Nanobody mutations against a bacterial glycogen-binding domain

A tryptophan on a beta strand, with its broad indole ring, is the landmark of this site on a bacterial AMP-activated protein kinase glycogen-binding domain-containing protein. The binder is a 115-residue nanobody, numbered sequentially along its chain, as is the target. All structures and effects here are computed, with each effect coming from a comparison of predicted interfaces and none from measurement.

Target: MATHNAGKKKVVFSCKANPGDEVFIAGSFNDWEPAAIPLVDEKGDGNFQKTLFLPKGRHEYKFVINGVWSLDTSCPEWTSNGMGSLNSVIDVQ

Starting design: QVQLQESGGGLVQAGGSLRLSCAASGSISGGAMYTWYRQAPGKQREWVATMGGDGKLKYASSVEGRFTLSRDNAKNTVYLQMNSLKPEDTAVYYCNLAVDYRDYWGQGTQVTVSS

Predicted starting complex, target first:
Amino acid sequence: MATHNAGKKKVVFSCKANPGDEVFIAGSFNDWEPAAIPLVDEKGDGNFQKTLFLPKGRHEYKFVINGVWSLDTSCPEWTSNGMGSLNSVIDVQ
Amino acid sequence: QVQLQESGGGLVQAGGSLRLSCAASGSISGGAMYTWYRQAPGKQREWVATMGGDGKLKYASSVEGRFTLSRDNAKNTVYLQMNSLKPEDTAVYYCNLAVDYRDYWGQGTQVTVSS
């Protein structure tokens, strides 16, 4: 239903990995659940993508690649998560 | 495949200085992020400082003004200059490199600051 996206902005997330990998995104927007939001490699070339509709404002996230958490290394913003690692940061305008 | 080697740790009196090195081997693409973490016995790993892929530097408030990051691109090495050291800086210091959606960790170097 289109109404659940009202007031949200379209954001495309991209991640490079190997064809056949399992790639997810987790962040403040999904309570950091590691396997709930998959990215898809539509071309089979290792370019995984997912479009999310996010409220304006600051969101923190990481990718989960074959069960391993990683930063979005294409994202220029990061912050300490207070748990001995970093999160990627996007500020949706 | 990337391998990291930390060096430069040791025993120093409070108020002293040390320079840690994080030397990376292998092929490293642009936009690599280097982070120093530290962990004292029985404590959670603590973020210390990060050099972002664009060169932007951030420091934990506990070390800002005392610690300085720098880089030698020819040696593929990042340095952490630690001045005005305090006993609470005692920890194993770890270098992390994040690049191409992968994290690489060194084995750590011990820093001990005596009072």

In the starting model, binder M33, T50, K56 and K58 gather around that tryptophan, target W78. Framework residues Y37, R45 and W47 cover the target from S80 to L86, and Y101 in CDR3 lies against target C15, K16, F63 and D72. Each candidate is compared with the working design, the best so far, and replaces it only if predicted to bind better.

With G52M and K56R in CDR2, the binder is predicted to fall far short of the working design. Binder G52 only grazes target W78, while K56 rests on that ring and forms a salt bridge with target E77. The candidate has no reliable pose. Arginine keeps the charge, and methionine may crowd the ring, but the two effects cannot be separated.

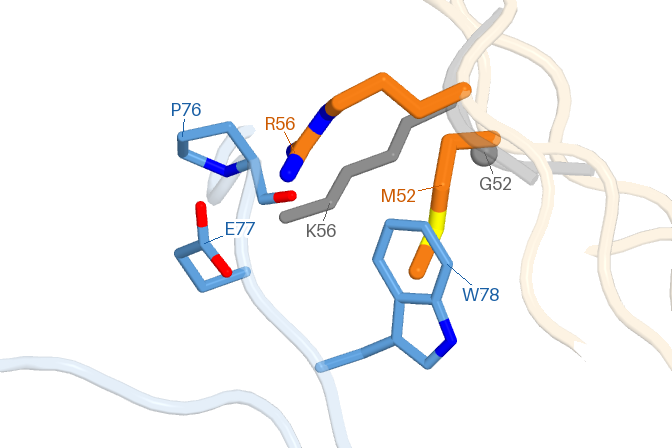
K56R and G52M laid onto the earlier pose near target P76, E77 and W78, with old side chains gray, new ones orange and target residues blue. Only one of the repeated predictions is pictured each time, with dashes for its possible hydrogen bonds; the text counts only contacts that most of the models share.

Predicted binding with V99Q in CDR3 worsens sharply. Valine and glutamine both just brush target T73, and binder R45 even gains a backbone hydrogen bond with target G84. The contacts do not explain the loss.

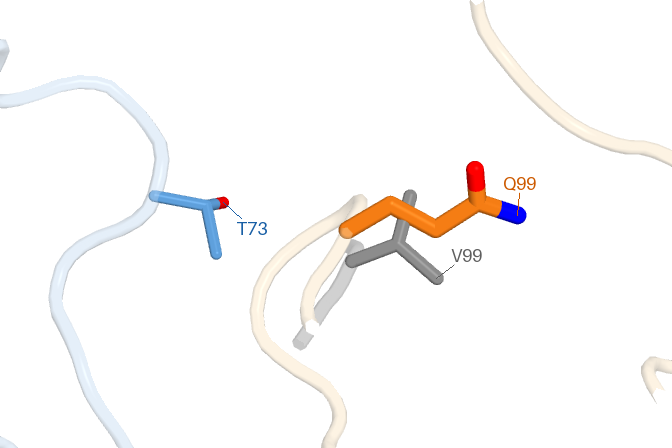
V99Q beside target T73.

What M33F in CDR1 and A98I in CDR3 do together is boost predicted binding. Phenylalanine keeps methionine's contacts with target L71 and W78 and also reaches T73, plausibly because a flat ring suits this largely nonpolar patch. Isoleucine presses against target L71 and T73, which alanine hardly reaches, while binder W47 loses target L86. Both mutations enter the working design.

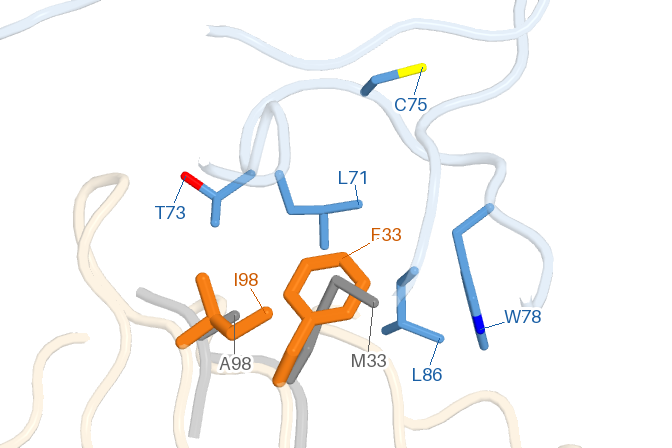
M33F and A98I with target L71, T73, C75, W78 and L86.

Once I98A restores the alanine, binding is expected to increase over the working design. Position 98 largely gives up target L71 and T73, but binder D100 gains a backbone hydrogen bond to T73, and Y101 gains a hydrogen bond to the backbone of target S14. The smaller residue may let CDR3 settle more favorably. This candidate becomes the working design and, carrying M33F alone, shows that phenylalanine accounts for the earlier gain.

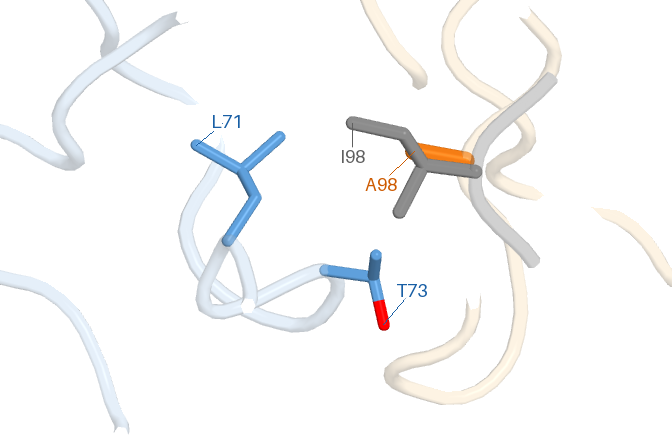
I98A beside target L71 and T73.

Following I28V in CDR1 and D100N in CDR3, the binder is predicted to bind about as tightly as the working design. Neither residue at 28 makes lasting contact with the target, and asparagine keeps the backbone hydrogen bond from position 100 to target T73. Neither mutation is kept.

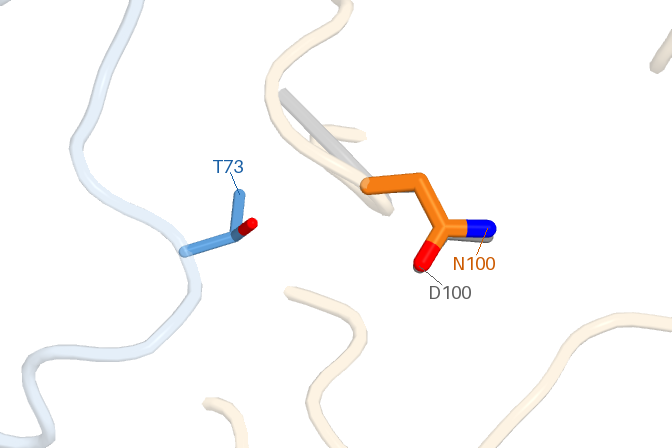
D100N beside target T73.

Judged against the working design, the modelled hold of a candidate with T50Y and D54F in CDR2 is far looser. Binder T50 sits against target W78 and D54 skims target P76, but with aromatic rings at both positions no dependable pose emerges. Crowding is a possible cause, though neither mutation is tested alone.

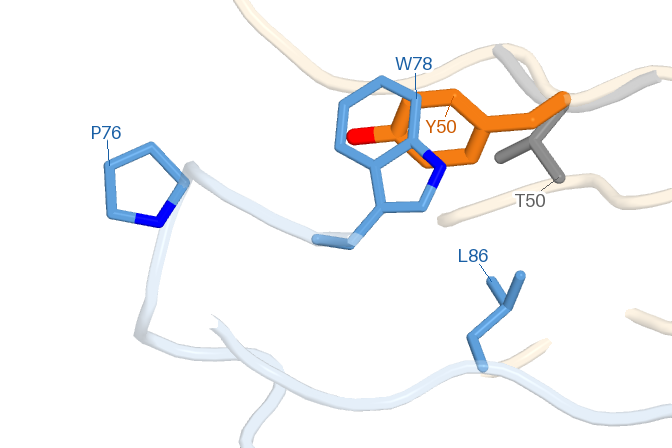
T50Y laid onto the earlier pose near target P76, W78 and L86.

With only D100N in place, the binder appears in the model to roughly match the working design. The backbone hydrogen bond to target T73 persists. Asparagine resembles aspartate in shape but is neutral, so the charge seems dispensable. The working design keeps D100.

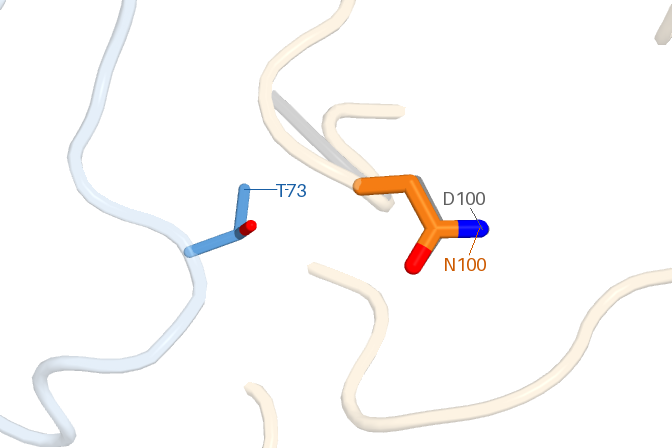
D100N next to target T73.

Computed binding with V99Q, now on the F33 background, worsens. Once more, either side chain makes only glancing contact with target T73. Valine's branched shape may help organize CDR3, although the contacts offer no direct explanation.

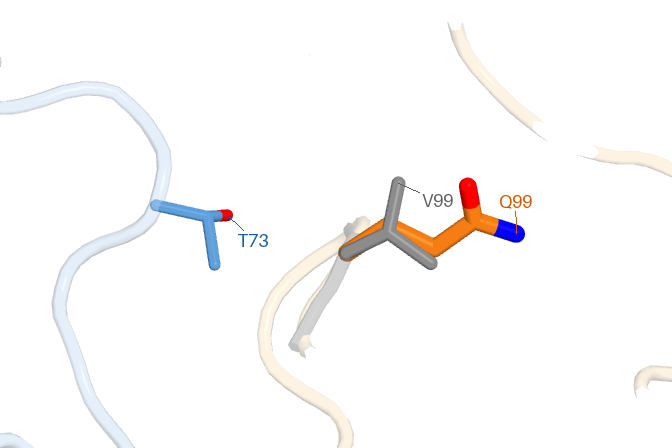
V99Q next to target T73.

What D100S does is reduce predicted binding. Serine retains the backbone hydrogen bond to target T73, but neighboring binder Y101 loses its bond to the backbone of target S14. The side chain at 100 may therefore matter through how it positions the loop.

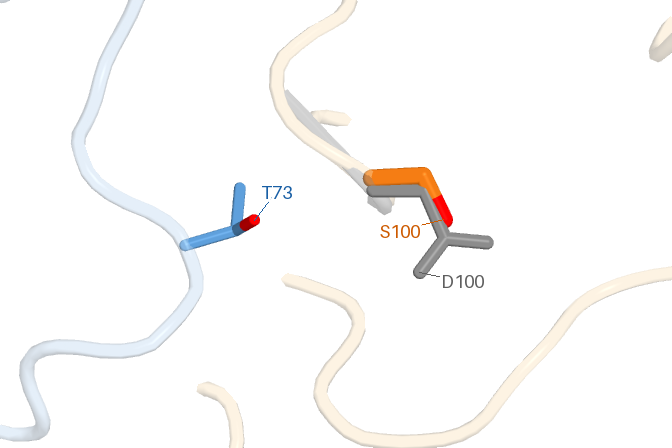
D100S beside target T73.

Once F33Y and Y101V are introduced, binding is expected to drop steeply. In the working design, binder Y101 lies against target C15, K16, F63 and D72, and hydrogen-bonds to S14 and, through its own backbone, to S70 and T73. Valine lacks the ring and hydroxyl, while tyrosine at 33 adds a polar group near target L71, T73 and W78. The model finds no trustworthy pose, and either mutation could be responsible.

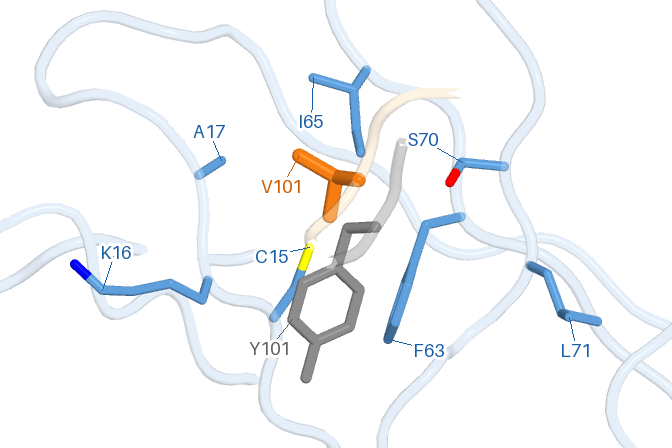
Y101V with target C15, K16, A17, F63, I65, S70 and L71.

Following T50S and Y101D, the binder is predicted to bind much less tightly. Serine still meets target W78, as threonine does. Aspartate still touches target C15 and F63 and hydrogen-bonds to T73 and the backbone of K16, but it loses the bonds to S14 and S70 and brings a negative charge close to target D72. Repulsion and the missing ring are likely causes, though T50S may contribute.

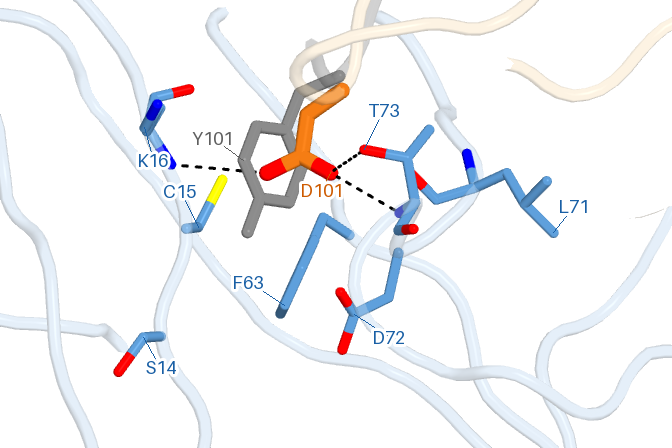
Y101D with target S14, C15, K16, F63, L71, D72 and T73.

Against the working design, the D100T candidate's predicted grip is far weaker. Where aspartate supports a backbone hydrogen bond to target T73, threonine yields no convincing pose. Taken with serine and asparagine, this suggests that the loop prefers an aspartate-like shape to a short hydroxyl side chain, with branching near the backbone perhaps an added strain.

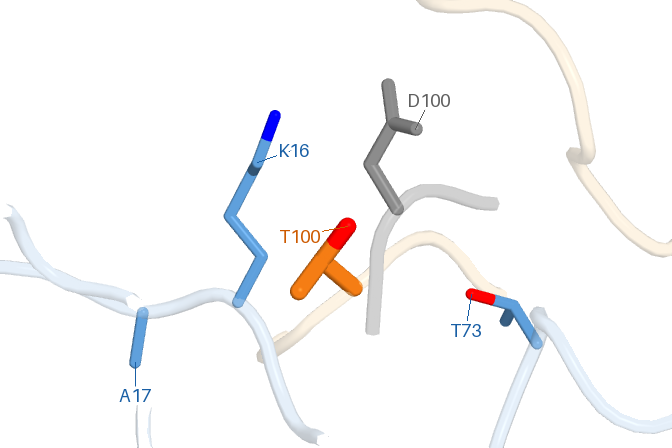
D100T with target K16, A17 and T73.

With F33L and Y101L in place, the modelled binder badly underperforms the working design. The rings that meet target W78 and F63, respectively, are both gone, and the binder cannot be placed with confidence. Hydrophobicity alone seems insufficient at one or both positions.

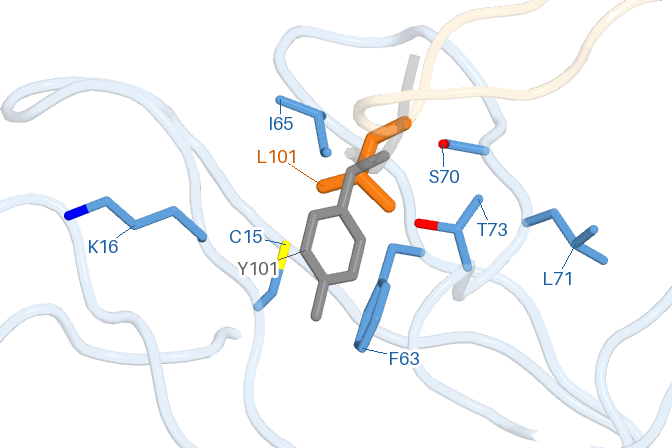
Y101L with target C15, K16, F63, I65, S70, L71 and T73.

Predicted binding with F33M and D100N worsens greatly. Methionine keeps target L71 and W78 but loses T73, N100 now only grazes T73, and binder Y101 loses its bond to target S14. Since D100N alone changes little, the loss points mainly to removal of the phenylalanine, which may also help seat CDR3.

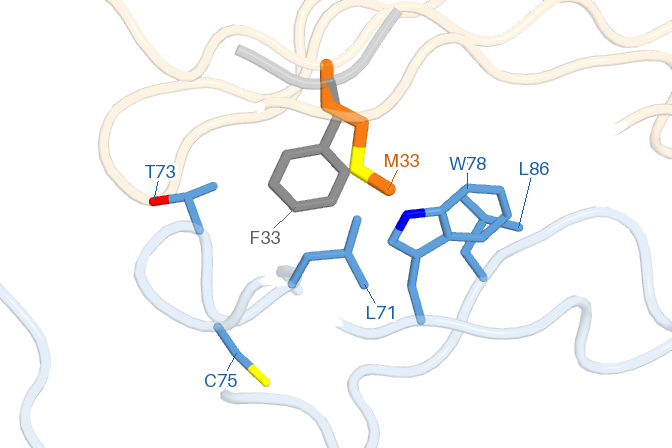
F33M with target L71, T73, C75, W78 and L86.

What D103E in CDR3 does, basically, is leave predicted binding as it was. Aspartate has no stable target contact, whereas the longer glutamate hydrogen-bonds to the backbone of target L71, and binder T50 picks up target L86. The added contacts bring no clear benefit, so the mutation is not kept.

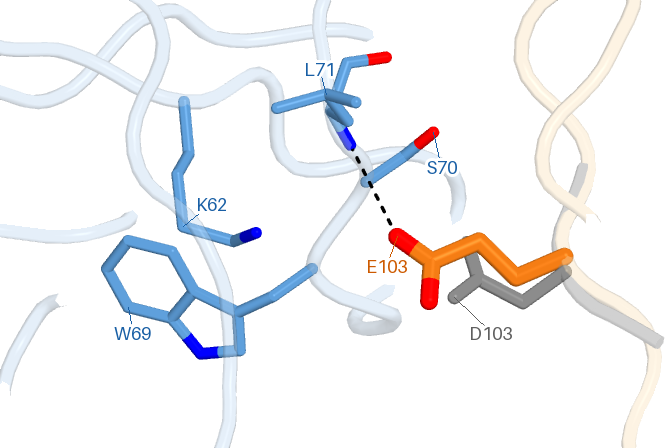
D103E with target K62, W69, S70 and L71.

Once K58A is made in CDR2, binding is expected to decrease markedly. Lysine lies against target W78 and hydrogen-bonds to its backbone, while alanine keeps only the nonpolar contact. Binder Y37 also loses target G84 and S85, and R45 loses its hydrogen bond to G84. New contacts from binder W47 to target G84, T50 to L86 and Y101 to S74 do not compensate. The lysine may help fix the orientation of the whole binder.

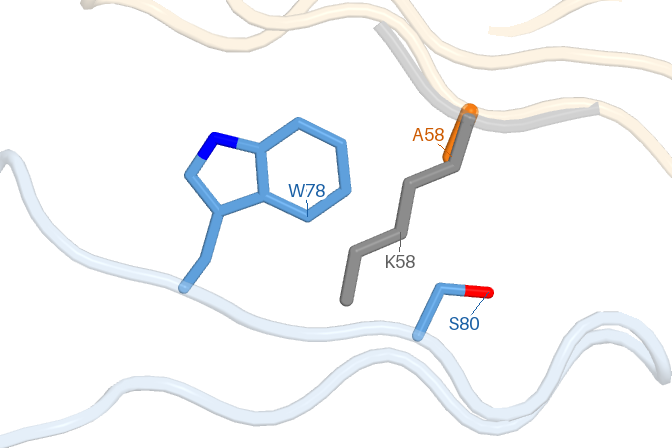
K58A near target W78 and S80, with the old binder laid onto the new pose.

The best design overall is the candidate obtained with I98A, which differs from the start only by M33F. It has a confidently modelled interface and is predicted to bind far better than the starting design.

Final design: QVQLQESGGGLVQAGGSLRLSCAASGSISGGAFYTWYRQAPGKQREWVATMGGDGKLKYASSVEGRFTLSRDNAKNTVYLQMNSLKPEDTAVYYCNLAVDYRDYWGQGTQVTVSS

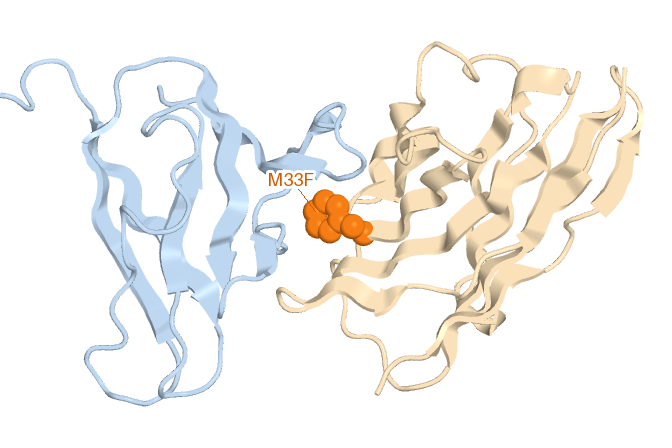
The whole final complex, with the target pale blue, the binder pale orange and the side chain that differs from the start as orange spheres.

For this target, the predictions favor phenylalanine at binder position 33, spanning target L71, T73 and W78, and lysine at 58, reaching the W78 backbone. Binder T50 and K56 complete the packing around W78, while Y37, R45 and W47 cover target S80, G84, S85 and L86. In CDR3 they favor a small alanine at 98, valine at 99, aspartate or asparagine at 100, and tyrosine at 101 against target C15, K16, F63 and D72, although Y101 is only ever replaced alongside another mutation.

The predictions disfavor isoleucine at 98, glutamine at 99, serine or threonine at 100 and alanine at 58. Less certainly, they also argue against added bulk in CDR2 and an acidic side chain near target D72. Extra contacts alone are a poor guide here, since they can accompany better, unchanged or worse predicted binding.